# Side-chain changes in a minibinder against UPF0102 protein DRI52_02280

The target is UPF0102 protein DRI52_02280 from unclassified Chloroflexota.

Target sequence: MSRARKQLGQWGEDLAARYLQERGYVIRARNYRYSNVGEMDLVTERDGQLVFVEVRTRRGNAYGTPEESITSAKQARLAEVAQAYVQEHEWAGDWQIDVVAVELTPRGQLLRVTHLPNAIEGR

Starting binder: QEVELAGNFLIIRMKDNGKPVEILFNLSGFSREEREEIFEEIKKALEKRKYTLKELLKMVDEIIEKYAKKQ

Computed backbone of the complex, before any changes:
């Protein structure tokens, strides 16, 4: 992954985190990795519910992107990471996996945030 | 379908395939009067029909672009 794309992803993640925090989400972890399986961009909590968040960041004119599916393979890895977190922290409550899509101008300014609750099946 | 203007942000809440979705549009590049005009056009459009997520994003982007070209 190029340095520029890594910095873009981190900026998008920061914007997504701020968006969620303004809506009462508490950030429990960022970039939580499980073994060699994969990584969860944000682990959050609101109202007694654990909310895992995959952040997708794009620059430019990506109008149809929020509706595009994450591959089945990626979804399965995200589900496994979420389950590992739930087990490791002995979480007995509800949980789900959301997608937050962040669209930026070519200069990196925020255009749009789309929040898709429970977008990925975790169980 | 629900729309609100909160400072520099236009916020739309809707259902897409039965799931709630929230979309936040950054309008900080517009004057307060322009943001209010954008909001009213979108509000009127949403009152006339229901939109899918894809249709809504296109409609809003077209309205925003219209105001951006006036600058």
């Amino acid at each position: 992954m190029s340095r520029a794309r890594k910095q873009l992803g981190q900026w998008g993640e920061d914007l997504a985190a701020r968006y969620l925090q303004e809506r009462g989400y508490v950030i429990r972890a960022r970039n939580y990795r499980y073994s060699n399986v994969g990584e969860m961009d944000l682990v959050t909590e609101r109202d007694g519910q654990l909310v895992f968040v995959e952040v997708r960041t794009r620059r430019g004119n990506a109008y149809g992107t929020p509706e595009e599916s994450i591959t089945s393979a990626k979804q399965a890895r995200l589900a496994e990471v979420a389950q590992a977190y739930v087990q490791e922290h002995e979480w007995a409550g509800d949980w789900q996996i959301d997608v937050v899509a962040v669209e930026l101008t070519p200069r990196g300014q925020l255009l749009r945030v789309t929040h898709l609750p429970n977008a990925i099946e975790g169980r | 379908q629900e729309v609100e203007l909160a400072g520099n942000f236009l916020i739309i809440r809707m259902k897409d395939n039965g799931k709630p979705v929230e979309i936040l549009f950054n309008l900080s590049g517009f004057s307060r009067e322009e943001r209010e005009e954008i909001f009213e056009e979108i509000k009127k459009a949403l009152e006339k029909r229901k939109y899918t997520l894809k249709e809504l994003l296109k409609m809003v982007d077209e309205i925003i672009e219209k105001y951006a070209k006036k600058q």

All structures and effects described here are computed predictions, with nothing measured in the laboratory.

## Binder strand 3 and outlying positions

The first mutant is E22S, and its parent, the best design so far, is the starting binder. Binder Glu22, in strand 3, hydrogen-bonds to target Tyr19, packs and forms a salt bridge with Arg23, and pairs its backbone with His115. The change is predicted to weaken binding sharply. No reliable pose emerges, probably because serine is too short to reach Tyr19 and has no charge to offer Arg23.

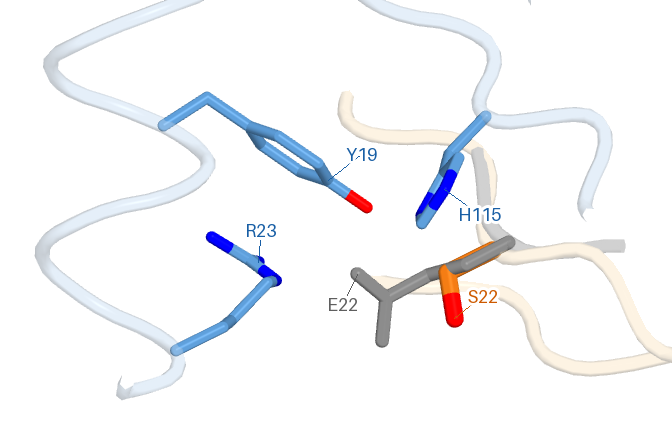
E22S laid onto the parent's pose near target Tyr19, Arg23 and His115, with the old side chain gray, the new one orange and target residues blue. In every panel, a dashed line is a polar contact in that particular model; a bond that most other predictions lack is treated as absent in the text.

V21T alters the neighboring binder valine, which packs against target Leu116. It is predicted to be neutral, and the parent stays. Thr21 only grazes target residues 114 to 117, but its valine-like, branched shape may keep the strand intact.

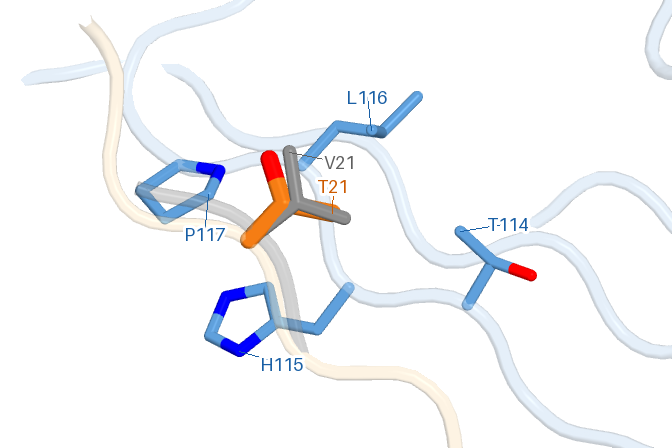
V21T beside target Thr114, His115, Leu116 and Pro117.

V21D/L53Y changes the same valine along with binder Leu53 in helix 2, which lightly brushes target Leu116. Predicted affinity is much lower. Asp21 pairs its backbone with target His115 and touches Pro117, while Tyr53 meets Thr114. Binder Pro20 moves against target Thr114 and Leu116, Lys19 loses its hydrogen bond to the backbone of target Asn118, and Glu22 no longer packs on target Arg23. A charge near Leu116 or the bulky ring may displace this end of the strand; the two effects cannot be separated.

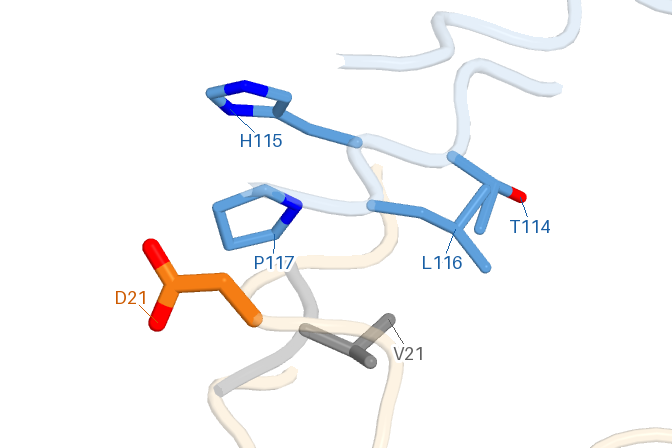
V21D beside target Thr114, His115, Leu116 and Pro117.

F9S removes a ring from binder strand 2 that makes only glancing contact with target Leu110. Predicted affinity is essentially unchanged, and the change is not kept. Ser9 has no steady target contact, and binder Leu24 loses its packing on target Val113. The ring appears to contribute little to the interface.

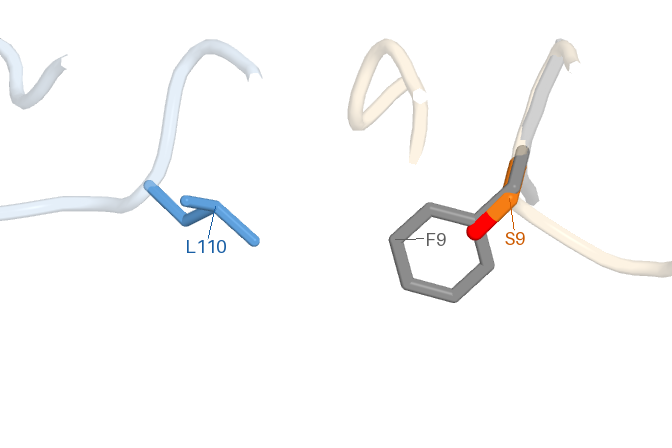
F9S near target Leu110.

E33K/K69A changes residues in binder helices 1 and 2, neither in steady contact with the target. The mutant performs like the parent in silico and is set aside. The new side chains also stay clear of the target, which probably explains the tolerance.

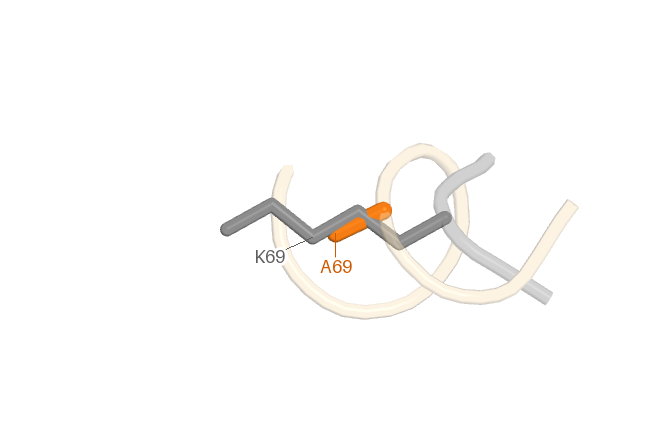
K69A, with no target residue close enough to be drawn.

## The paired strand and the target helix

V21I/I23L changes two strand 3 residues, Val21 on target Leu116 and Ile23 on target Arg112. The calculation strongly disfavors the pair. Ile21 still meets Leu116, while Leu23 packs on target Thr114 instead of Arg112. The extra bulk at 21 or the lost β-branching at 23 could disturb the strand, but these modest contact shifts do not explain so large an effect.

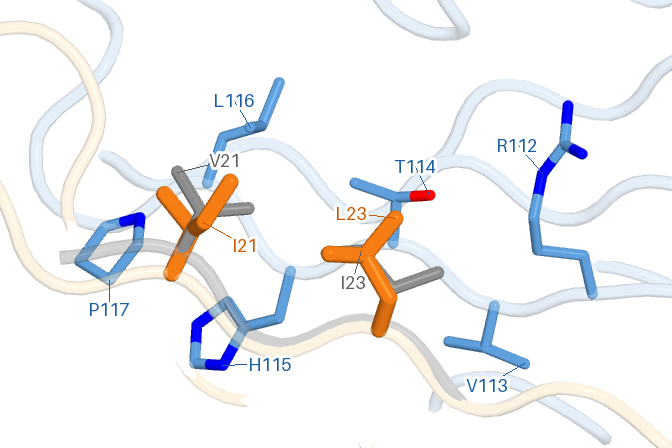
V21I/I23L along target residues Arg112 to Pro117.

L24I replaces a binder leucine that packs on target Tyr19 and Val113 and pairs its backbone with Val113. This mutant underperforms in silico. Ile24 keeps the same partners, so the contacts alone give no explanation. Branching closer to the backbone may fit less well between the target's helix and strand.

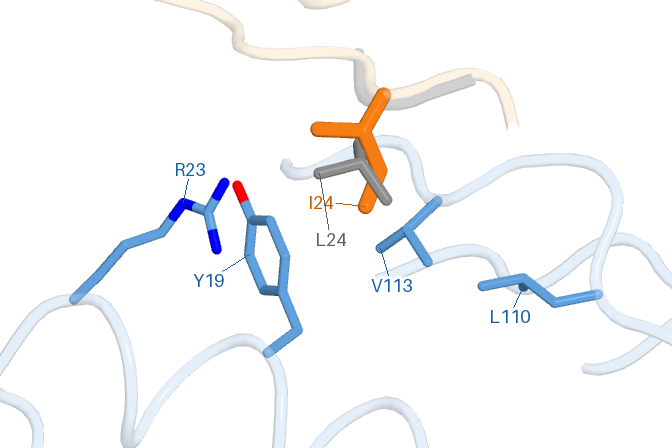
L24I among target Tyr19, Arg23, Leu110 and Val113.

E22D/L24W changes both binder residues that touch target Tyr19, one also paired with Arg23 and the other packed on Val113. It is predicted to be highly deleterious. The backbone pairing survives, but Asp22 loses the side-chain contacts with Tyr19 and Arg23, and Trp24 packs on Tyr19 and Arg23 rather than Val113. Binder Phe9 settles on target Leu110, and binder Asp16 comes near the like charge of target Glu67. The shorter acid and the oversized ring are both plausible causes.

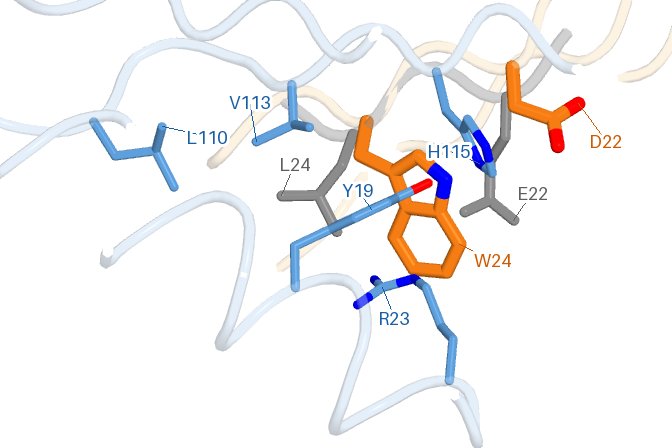
E22D/L24W with target Tyr19, Arg23, Val113 and His115.

P20V/I23R replaces binder Pro20, which skims target His115 and Pro117, and Ile23, which rests on target Arg112. Predicted binding is far weaker. The complex has no dependable pose to inspect. Arg23 of the binder might repel target Arg112, and removing the proline might reshape the start of the strand.

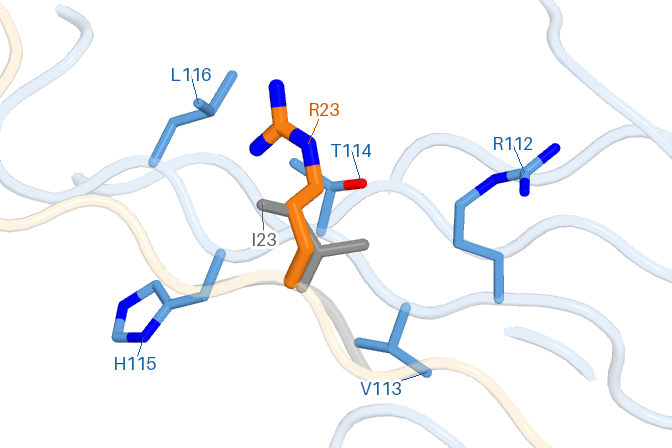
I23R near target residues Arg112 to Leu116.

L24F/F25M changes the binder leucine on target Tyr19 and Val113, plus the adjacent phenylalanine on target Arg112. The mutant underperforms by a wide margin in silico. Met25 still packs on Arg112, but Phe24, like Trp24, trades side-chain contact with Val113 for target Arg23. Binder Asn26 also stops packing on target Leu110. This suggests that rings fit poorly at 24, although neither ring is tested alone.

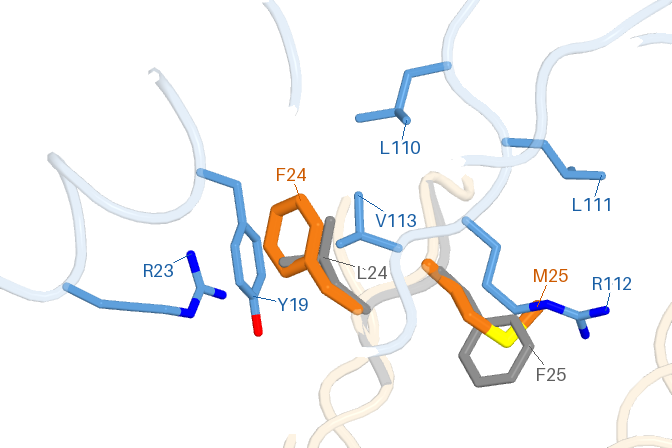
L24F/F25M with target Tyr19, Arg23, Arg112 and Val113.

E22K reverses the charge of the binder glutamate that engages target Tyr19 and Arg23. Predicted affinity falls steeply. As with serine, no trustworthy pose is found. Lysine has length but would face Arg23 with a like charge, so the position seems to need both reach and acidity.

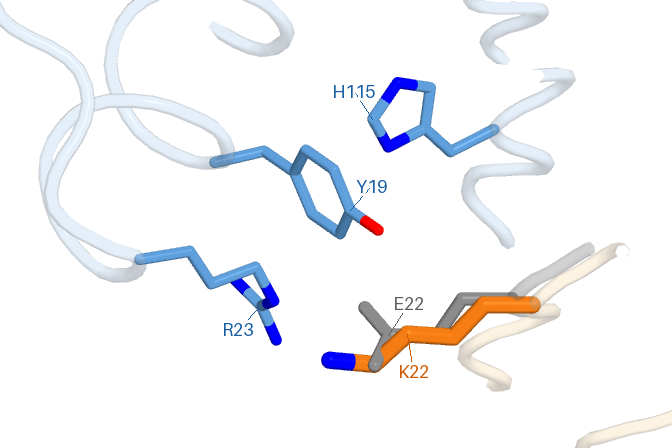
E22K near target Tyr19, Arg23 and His115.

## The target's Gly64–Glu68 patch and binder helix 2

N8D/D16H changes a binder loop residue and a strand 2 residue, both without steady target contacts. The pair is predicted to strengthen binding and becomes the parent. Asp8 stays away from the target, while His16 hydrogen-bonds to target Glu67. Binder Leu53 now packs on target Thr65, and binder Asp61 loses its packing on target Tyr63. Replacing an acid near Glu67 with a hydrogen-bond donor is the likelier source of the gain, though the changes are not tested separately.

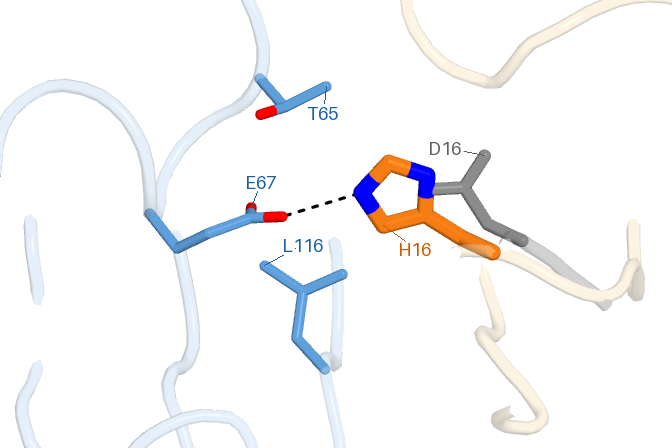
D16H with target Thr65, Glu67 and Leu116.

L53M alters the helix 2 leucine that now lies against target Thr65. The calculation shows no clear preference, so leucine stays. Met53 keeps Thr65 and also reaches target Leu116, suggesting that either aliphatic side chain fills this space adequately.

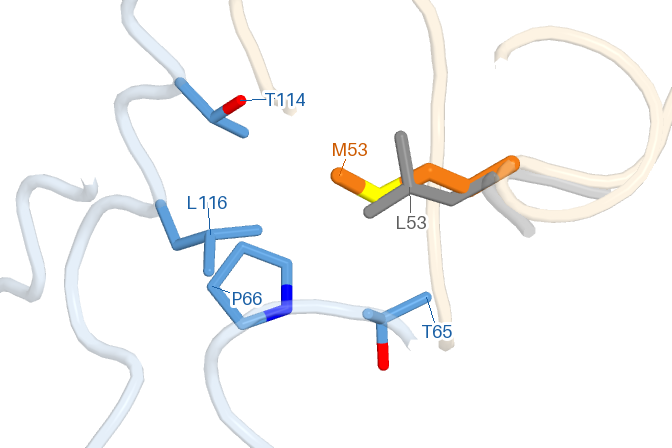
L53M among target Thr65, Pro66, Thr114 and Leu116.

L57Y changes a leucine one turn along the same binder helix, where it packs on target Arg112. Predicted affinity is higher, and this mutant, carrying N8D/D16H/L57Y, is the new parent. Tyr57 retains the packing and adds a hydrogen bond to target Thr114. Binder Asn17 gains a hydrogen bond to target Glu67, and binder Lys54 packs on target Thr65 and forms a salt bridge with Glu68. Tyrosine probably suits the site because its ring can lie against the arginine while its hydroxyl reaches a polar partner.

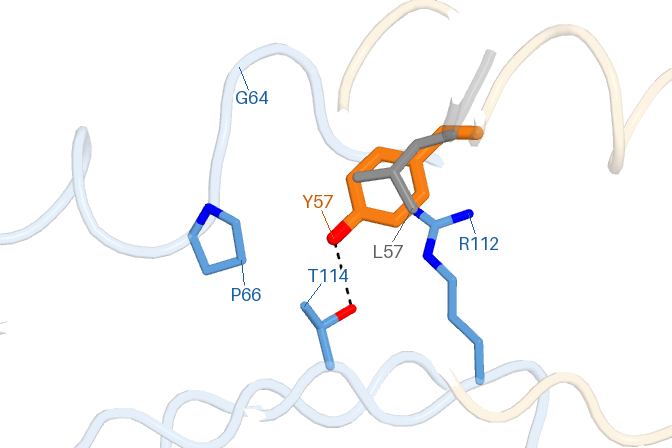
L57Y with target Gly64, Pro66, Arg112 and Thr114.

## The surface around target Arg112

F25W/E41K enlarges the binder ring that packs on target Arg112 and reverses a helix 1 charge with no steady target contact. The combination is predicted to be neutral and is not carried forward. Trp25 remains on Arg112 and Lys41 finds no partner, so the interface seems little altered.

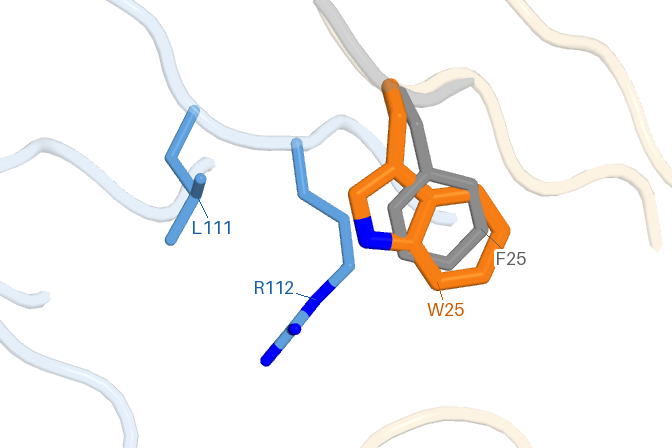
F25W beside target Leu111 and Arg112.

F25Y adds a hydroxyl to that same ring against target Arg112. Predicted affinity stays about level, and the parent is retained. Tyr25 both packs on the arginine and hydrogen-bonds to it. The new bond may merely replace bonds to water.

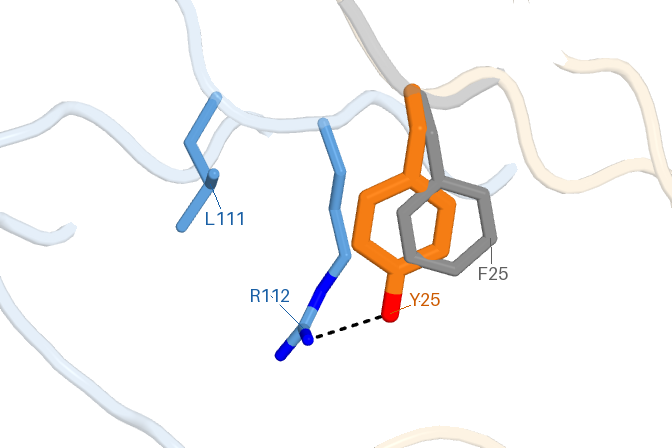
F25Y beside target Leu111 and Arg112.

F25W next appears alone, again replacing the phenylalanine on target Arg112. It is neither favored nor disfavored by the calculation and is not adopted. Trp25 packs on Arg112, as does binder Ile23 in this model. All three aromatic side chains apparently offer the arginine a comparable surface.

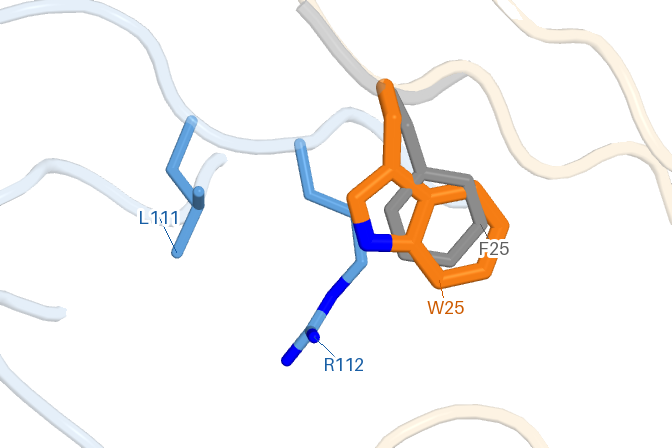
The single change F25W next to target Leu111 and Arg112.

## Contacts with target Thr65, Glu67 and Glu68

H16E/K54S replaces two binder residues facing the acidic patch. In the parent, His16 packs on target Thr65 and hydrogen-bonds to Glu67, while Lys54 packs on target Gly64 and Thr65 and forms a salt bridge with Glu68. The pair is predicted to weaken binding. Glu16 has no steady contact and Ser54 just brushes Thr65; the binder also loses the Asn17 bond to Glu67 and the Leu53 packing on Thr65. Repulsion from Glu67 and lost packing at 54 may both contribute.

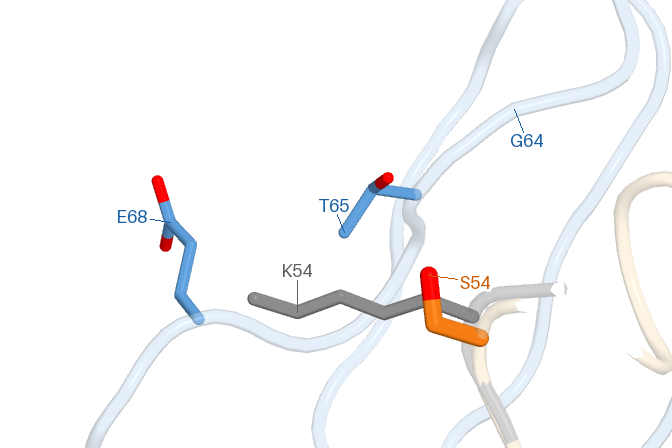
K54S with target Gly64, Thr65 and Glu68.

K54M removes the charge from the binder lysine that spans target Gly64, Thr65 and Glu68. The mutant matches the parent in silico and does not replace it. Met54 keeps the packing on Gly64 and Thr65 without the salt bridge. Binder Ile23 gains packing on target Arg112 and Thr114, and Leu24 on target Arg23, while the His16 packing on Thr65 and the Asn17 bond to Glu67 disappear. A long side chain may matter more at 54 than a charge, although the shifts elsewhere could be compensating.

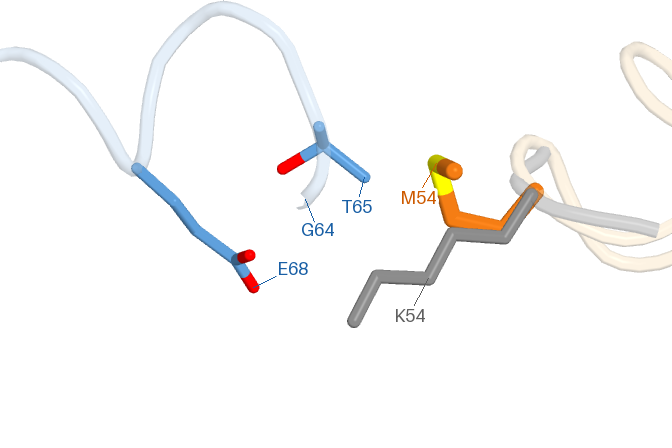
K54M with target Gly64, Thr65 and Glu68.

## The interface as a whole

The best design carries N8D/D16H/L57Y. Its interface is modelled with confidence, and its predicted affinity is much higher than that of the starting binder.

Final binder: QEVELAGDFLIIRMKHNGKPVEILFNLSGFSREEREEIFEEIKKALEKRKYTLKELYKMVDEIIEKYAKKQ

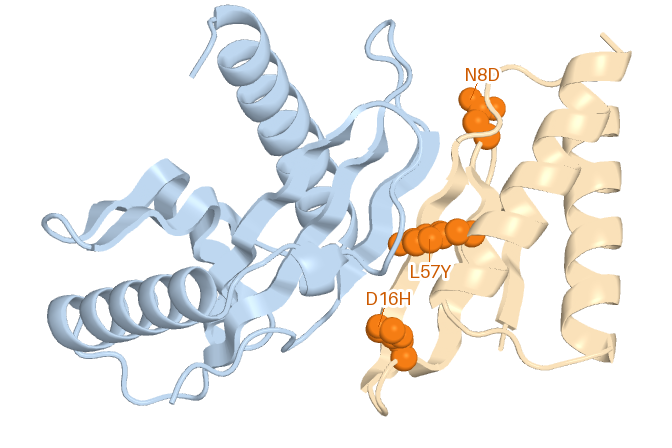
The final complex, with the target pale blue, the binder pale orange and the side chains that differ from the start as orange spheres.

The predictions favor a binder strand paired with the target's edge, through backbone bonds from binder positions 22, 24 and 26 to target His115, Val113 and Leu111. Position 22 calls for glutamate, long and acidic enough to engage target Tyr19 and Arg23. Position 24 prefers leucine against target Tyr19 and Val113. Position 21 accepts valine or threonine near target Leu116, and position 25 accepts phenylalanine, tyrosine or tryptophan on target Arg112. Binder Lys19, Asn26 and Asp61 also contact the target but are never varied.

Beyond that strand, the calculation favors tyrosine at binder position 57, packing on target Arg112 and bonding to Thr114. It also favors histidine at 16 near target Glu67, a preference seen only together with N8D. Leucine or methionine at 53 and lysine or methionine at 54 cover the surface around target Thr65.

The clearest changes to avoid are serine or lysine at binder position 22 and isoleucine at 24. On the weaker evidence of paired changes, the predictions also argue against aspartate at 22, rings at 24 or 53, aspartate or isoleucine at 21, replacing Pro20 or Ile23, an acid at 16 and a short side chain at 54.